User: Which surface does this antibody Fv cover on its target, a TusA-related sulfurtransferase from Halanaerobium?

Target: MTIVIDCIGDPCPLPLIKTERRLRKLNSGEQICLQIDHNCALNIIPEWARKKGFQVKVEKTPYLEWNIYIKKVQKKQVQEEVVLKEQKNQ

Starting binder: VH: QVQLQESGPGLVAPSQSLSITCTVSGFSLTSDDVNWVRQPPGKGLEWLGMIYYDGDTYYNSALKSRLSISKDNSKSQVFLKMNSLHTDDTARYYCARSNSFKTDYWGQGTTVTVSS VL: DIVLTQSPASLSASVGETVTITCRASGNTYNLLAWYQQKQGKSPQLLVYYADSLADGVPSRFSGSGSGTQYSLKINSLQPDDFGSYYCQHGSFSSSTFGGGTKLEIK

In silico complex, binder last:
């Protein structure tokens, strides 16, 4: 489902370490919500997670805080959508 | 106990390919990552690339076109392949374990000489 | 790509002295900065990770510090076994780089 990682008040590199460790354990279709008040994670994590094939959404919240949602995409669902689109374009 | 051991060809001719095997024990290749690092004689350390626990690979951008890293989790082996060798590729080649931005165990290294 | 510049390239010191080696990064490393010791003919060994965390078994006379683009390794009360080469290293999720090294020699 959604696993919350509270990194409010954490100094760098701690948000990066906690996120990397949790992402190793995600199953397909699961996501994390990383809660931060520091720019190191905001500058790095979205770009890296997208490169690794995760779905990423960044949500700014009040008081210079952010939620970063990182979801592990279900590969079988993506393959089925591509196949259906190819069949339609005959 | 965590151990890594590199095994390579020793001597290779220029323009040929290099293959090195890193055999690991004391940890699982499905839990931890492995880096490849080389050191030319009398010179510093150069990162070549890495393979993550999940099989994703990343490479030194200057060498990317010539490098390939793969692994066999069940045999506890990581493989480095480098194509189109030059004499400048003469070095000691290391594999090293990492997790969470911490590279803590290194193999002893294997020397590869690229010479006619 | 991040470039790490170590200084000095070589350093002579006596047993009992305190030395400092520096590592400057071309961009912010967010304290993902490590230090390694390499004795002649041996593999590198981790000393410090995350800029200032001491690796297991490393004597407390070693310490790391710094943030952003400026990092230092300090060695208090040098021992005979401390002479060798030292490397800083930055690793991101998808890349890694080493500094050029510092050779620490007995005076």

Advisor: A mostly helical patch, with hydrophobic L16, I17, I44 and W48 beside charged E20, R21, R24 and K52, and a loop carrying C12 and P13. Binder residues are marked heavy or light, unmarked ones are the target's, and numbering is sequential along each chain. However plausible, the structures and binding effects here are computed, not measured.

User: Does heavy Y53→E + light Y30→F + light Y50→F improve binding?

Advisor: No, predicted binding is worse. Heavy E53 in CDR-H2 adds a salt bridge to R24, but heavy S31 and N99 lose their hydrogen bonds to that arginine, perhaps outweighing it. Both phenylalanines keep the tyrosines' packing.

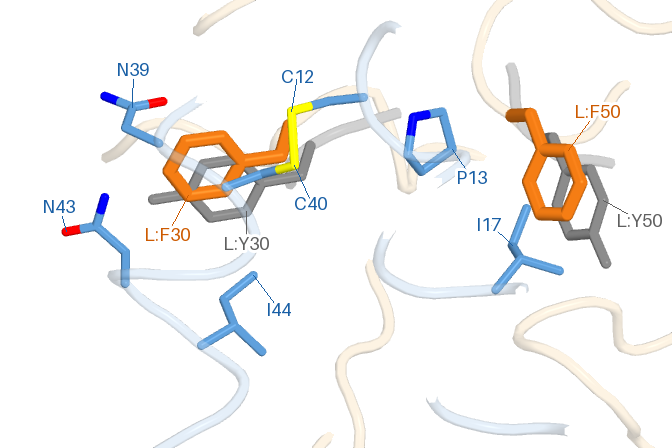
Light Y30→F and Y50→F near target C12, P13, I17 and I44, with old side chains gray, new ones orange and target residues blue. Throughout, dashed lines are the polar contacts of just the one model drawn; the text follows the consensus of the predictions, so the two can differ.

User: Explain what heavy D33→Q + heavy Y58→R + light Y50→Q does to binding.

Advisor: It greatly impairs predicted binding, leaving no reliable pose. Possible causes are losing heavy D33's salt bridge to R24 and light Y50's ring against P13 and I17.

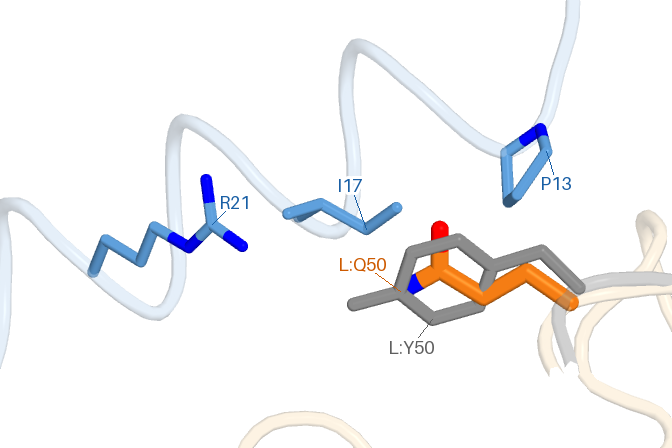
Light Y50→Q laid onto the earlier pose, near target P13, I17 and R21.

User: Does light Y30→R + light L32→Y strengthen the binder's hold?

Advisor: No, the modelled hold weakens. In CDR-L1, light R30 trades packing on C12, C40 and I44 for a salt bridge to E47, while light Y32 meets I44 instead of P13. The binder shifts, and heavy S100 loses R21.

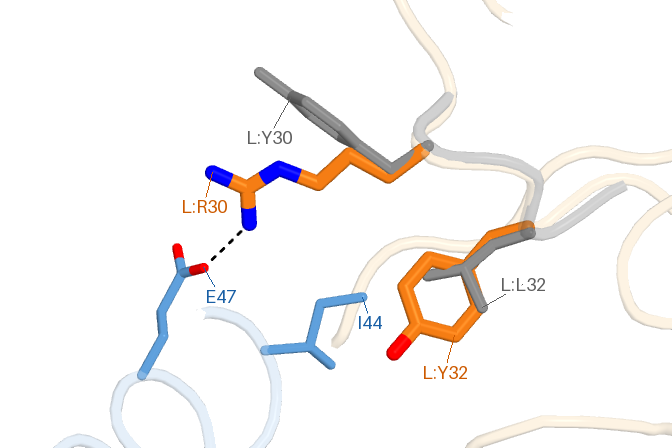
Light Y30→R and L32→Y near target I44 and E47, with the old binder laid onto the new pose.

User: Rate heavy F101→M + light Y30→N for affinity.

Advisor: Positive, by prediction, so this becomes the running best. Both positions actually lose packing: heavy M101 in CDR-H3 only grazes I17, and light N30 keeps just C40. Elsewhere, heavy Y58 gains K51, light F93 gains I45, and heavy D33 no longer sits close to the like-charged E20, which may compensate.

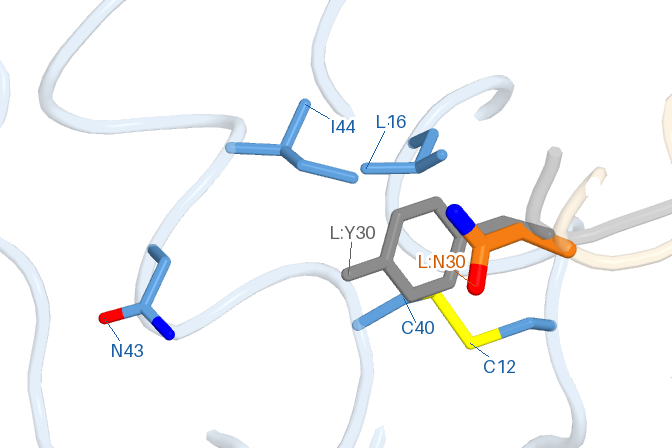
Light Y30→N near target C12, C40 and I44.

User: Does heavy Y53→W + heavy Y58→L + light N30→M improve binding?

Advisor: No, computed binding is far worse. Heavy W53 still lies against R24 and light M30 adds I44, but heavy L58 gives up the tyrosine's packing on W48 and K51, a plausible cost.

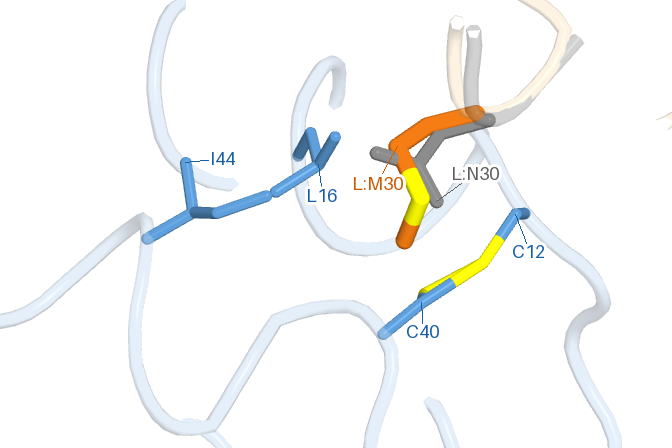
Light N30→M near target C40 and I44.

User: Explain what light N30→Y + light N31→F + light Y50→F does to binding.

Advisor: It sharply impairs modelled binding. Light Y30 gains I44 and a hydrogen bond to N43, and light F50 keeps its contacts. Light F31, however, replaces a hydrogen bond to C12's backbone with packing, possibly a poor exchange.

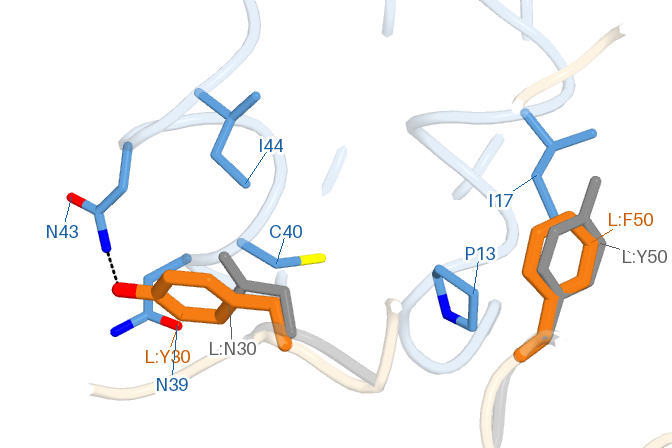
Light N30→Y and Y50→F near target P13, I17, N43 and I44, with the old binder laid onto the new pose.

User: Does heavy Y52→W + heavy N99→Q + heavy M101→F strengthen the hold?

Advisor: No, it is predicted to weaken. Heavy W52 spreads from W48 onto E20 and R24, and heavy F101 reaches L16 and E20. Heavy Q99 loses a faint touch on R24 and heavy Y58 leaves K51, but the contacts offer no clear explanation.

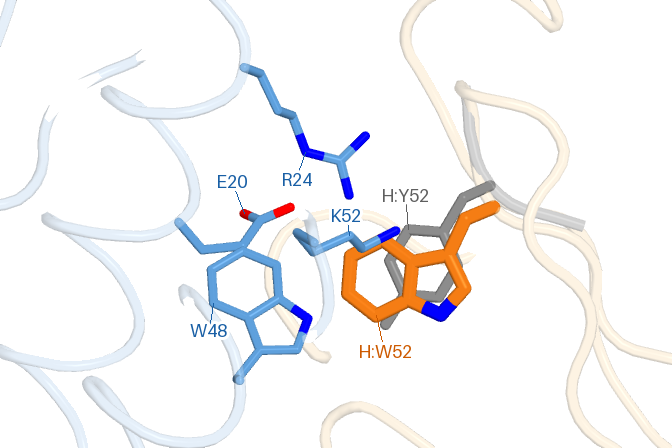
Heavy Y52→W near target E20, R24 and W48.

User: Rate heavy D32→N + heavy D54→A + light N31→D for affinity.

Advisor: Strongly negative in the prediction, with no dependable pose. Alanine cannot keep heavy D54's salt bridge to K52, and aspartate lacks the amide that light N31 may use to bond with C12's backbone.

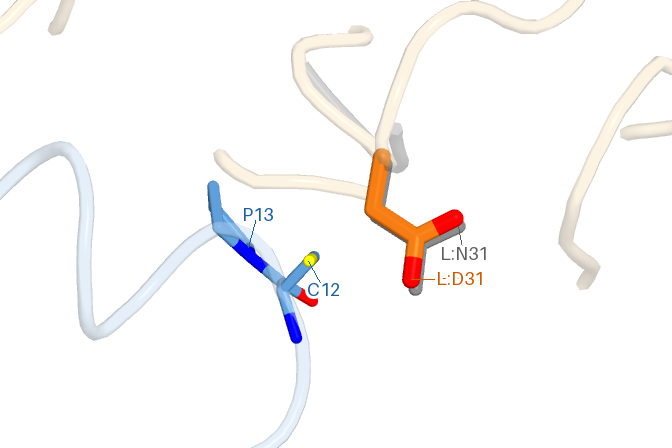
Light N31→D laid onto the earlier pose, near target C12 and P13.

User: Does heavy N99→D + heavy M101→G + light F93→S improve binding?

Advisor: No, expected binding is much worse. Heavy D99 pairs with R21, but heavy G101 makes no lasting contact. In CDR-L3, light F93 covers L16, E20, I44, I45 and W48, whereas serine keeps only W48, probably leaving hydrophobic surface bare.

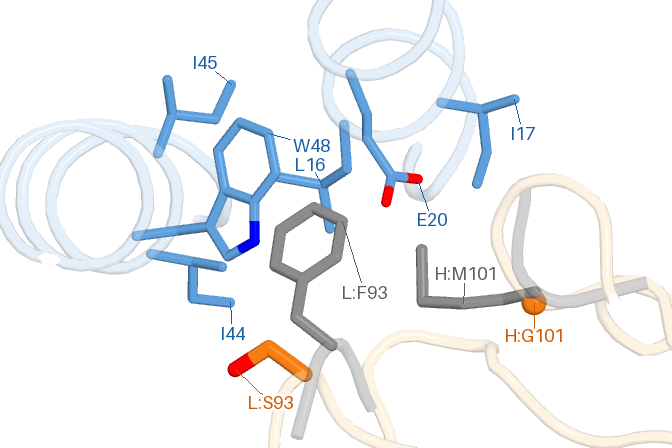
Light F93→S and heavy M101→G near target L16, I17, I44 and W48.

User: Explain what heavy M101→F + heavy K102→I + light N30→Y does to binding.

Advisor: It enhances predicted binding and becomes the running best. The restored rings pack broadly: heavy F101 on L16, I17, E20 and W48, and light Y30 on C12, L16, A41, I44 and W48. Heavy 102 has no persistent target contact as either lysine or isoleucine.

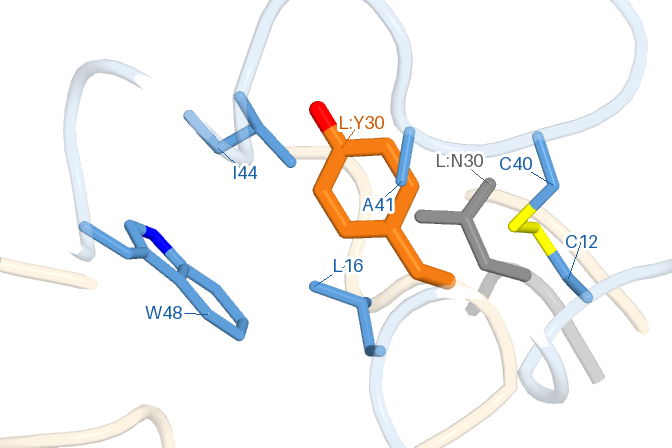
Light N30→Y near target C12, L16, A41, I44 and W48.

User: Does heavy Y58→F + light Y50→W strengthen the hold?

Advisor: No, the computed hold stays roughly where it is, and the running best stands. Heavy F58 still rests on K52 and light W50 on P13 and I17, suggesting other rings can serve here.

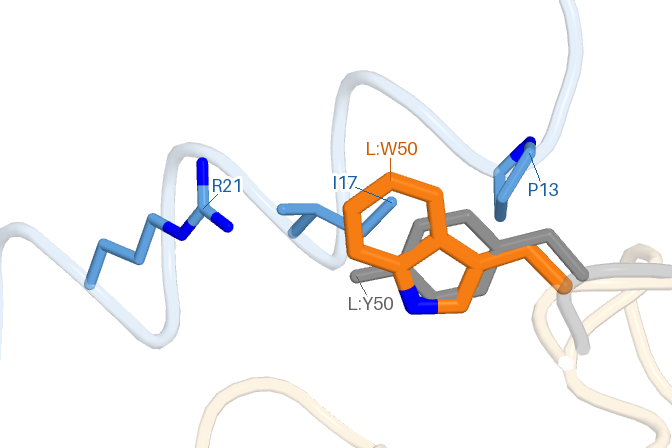
Light Y50→W near target P13 and I17.

User: Rate heavy N99→D + light F93→Y for affinity.

Advisor: Very negative, as modelled. Heavy D99 swaps a hydrogen bond to R24 for a likely repulsive position near E20. Light Y93 keeps W48 and gains I44 but loses T19, E20, A49 and K52, so its hydroxyl may fit poorly.

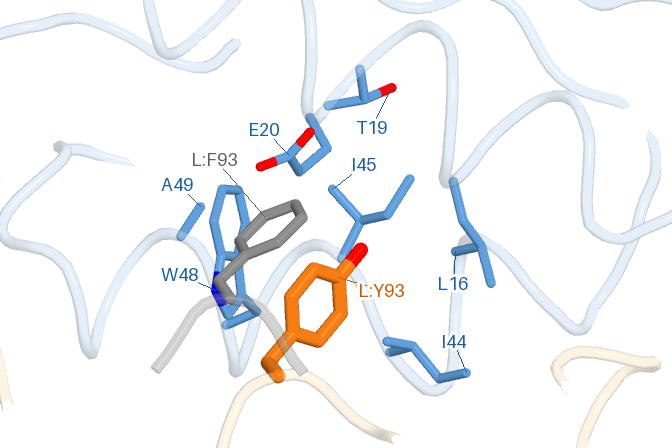
Light F93→Y near target T19, E20, I44, W48 and A49.

User: Does heavy S31→Y + heavy D56→P improve binding?

Advisor: No, it worsens predicted binding. Heavy Y31 in CDR-H1 gains a backbone hydrogen bond to R24, but proline removes heavy D56's salt bridges to K52 and K75, probably the greater effect.

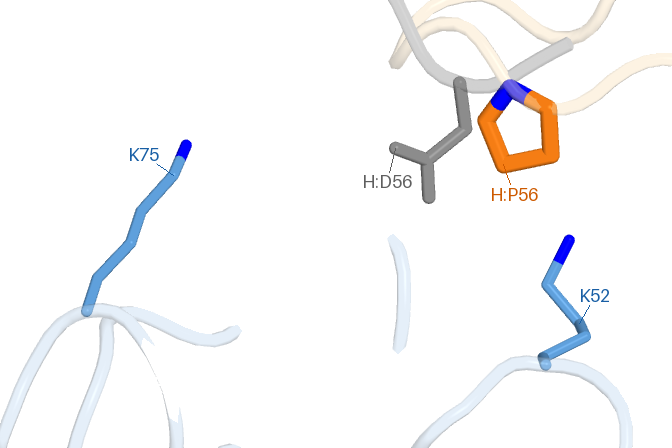
Heavy D56→P near target K52 and K75.

User: Explain what heavy Y52→F + heavy N99→Y does to binding.

Advisor: It severely impairs computed binding. Heavy F52 only brushes K52, where tyrosine packs against it, and heavy Y99 drops the hydrogen bond to R24. Either loss could contribute.

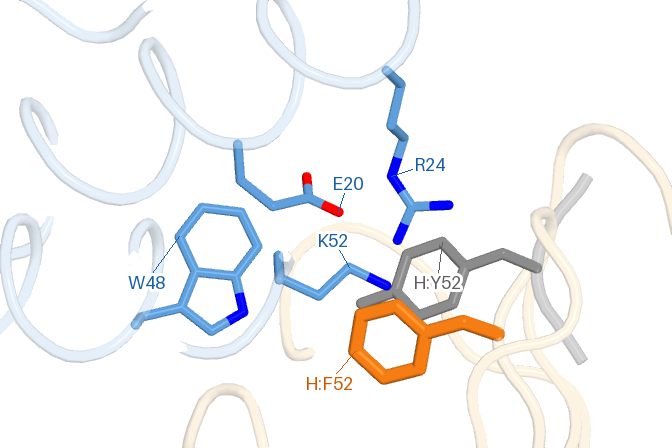
Heavy Y52→F near target R24, W48 and K52.

User: Does light S92→R + light F93→I strengthen the hold?

Advisor: No, the predicted hold is far weaker. Light R92 loses serine's contact with W48, and light I93 keeps only W48 and K52. A branched side chain seemingly covers less than the flat ring.

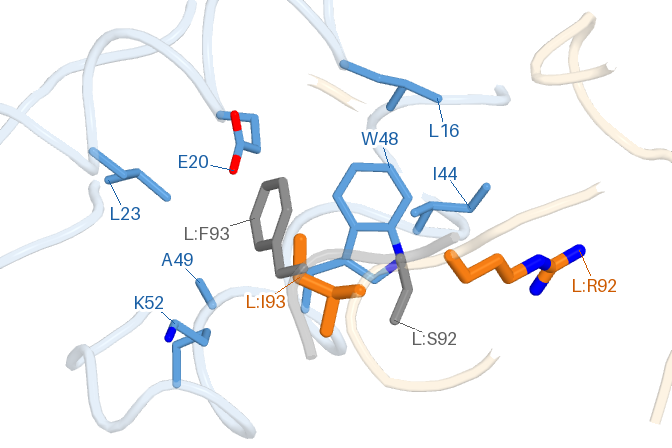
Light F93→I and S92→R near target E20, I44, W48 and K52.

User: Rate heavy S100→D + light H90→L + light F93→M for affinity.

Advisor: Strongly negative, by prediction. Heavy D100 turns a hydrogen bond with R21 into a salt bridge but sits near E20, which may repel it. Light L90 loses a slight touch on W48, while light M93 holds L16 and W48 but gives up the ring's other contacts.

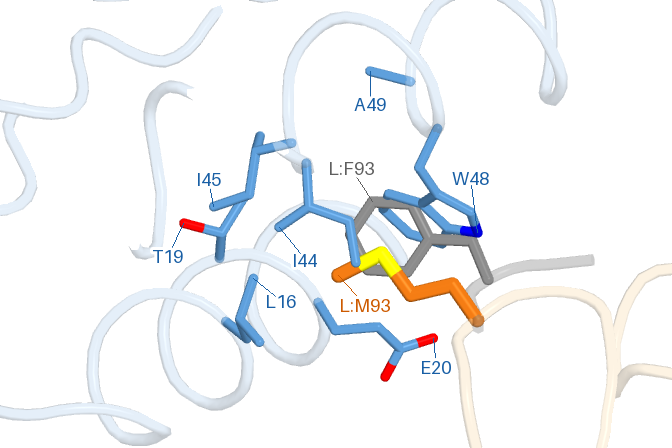
Light F93→M near target L16, E20 and W48.

User: Does heavy Y52→L + heavy D56→S improve binding?

Advisor: No, modelled binding is much worse. Heavy L52 scarcely reaches K52, and heavy S56 offers it a hydrogen bond in place of salt bridges to K52 and K75. Both changes plausibly loosen CDR-H2's grip.

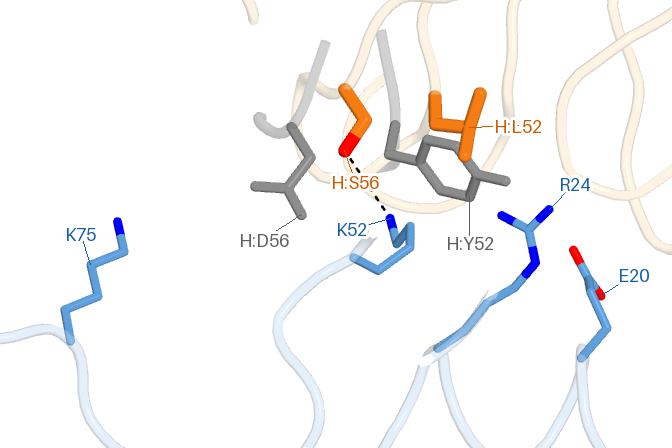
Heavy D56→S and Y52→L near target K52 and K75.

User: Explain what heavy Y53→F + light Y30→T does to binding.

Advisor: It greatly impairs expected binding. Heavy F53 still packs against R24 but lacks the tyrosine's hydrogen bond to its backbone. The smaller light T30 keeps C12 and L16 while losing A41, I44 and W48.

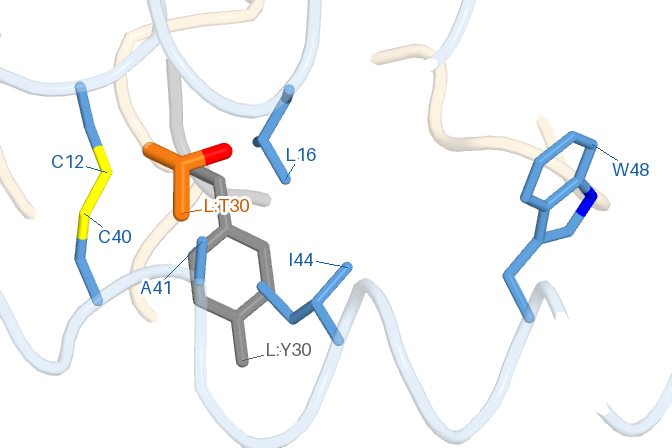
Light Y30→T near target C12, L16, A41, I44 and W48.

User: Which design is best overall?

Advisor: The one from round ten: VH: QVQLQESGPGLVAPSQSLSITCTVSGFSLTSDDVNWVRQPPGKGLEWLGMIYYDGDTYYNSALKSRLSISKDNSKSQVFLKMNSLHTDDTARYYCARSNSFITDYWGQGTTVTVSS VL: DIVLTQSPASLSASVGETVTITCRASGNTYNLLAWYQQKQGKSPQLLVYYADSLADGVPSRFSGSGSGTQYSLKINSLQPDDFGSYYCQHGSFSSSTFGGGTKLEIK

Its predicted binding is far better than the start's, with a confidently modelled interface. Because round ten reverses both mutations from round four, the only net change is heavy K102→I. Direct contacts cannot explain that gain. Isoleucine may help shape CDR-H3, or removing a positive charge may suit a surface bearing R21 and R24.

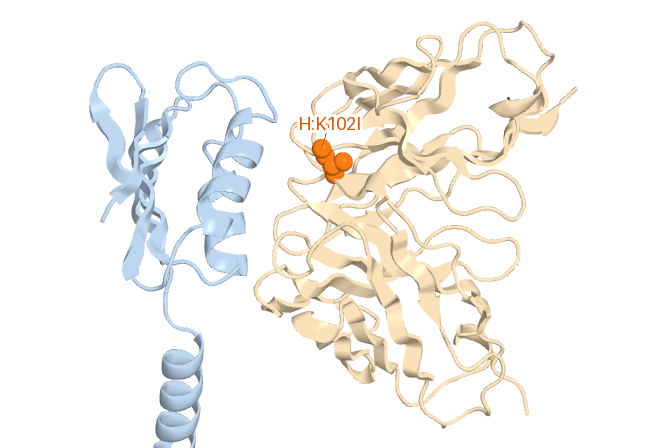
The final complex, with the target pale blue, the binder pale orange and heavy K102→I shown as orange spheres.

User: What does this target want from a binder?

Advisor: The predictions favor aromatic cover over the hydrophobic patch: phenylalanine at light 93 against W48, heavy F101 on L16 and I17, light Y30 on I44 and W48, and a ring at light 50 on P13. Heavy 101 and light 30 have some latitude, as round four shows. Isoleucine is favored over lysine at heavy 102.

At the charged rim, they favor heavy D33, Y53 and N99 around R24, heavy S100 bonding to R21, heavy D56 pairing with K52 and K75, and heavy Y52 against K52.

They disfavor replacing light F93 or heavy Y52, removing heavy D56's charge, and adding acids at heavy 99 or 100, near E20. Those mutations always come with others, so their individual costs remain inferences.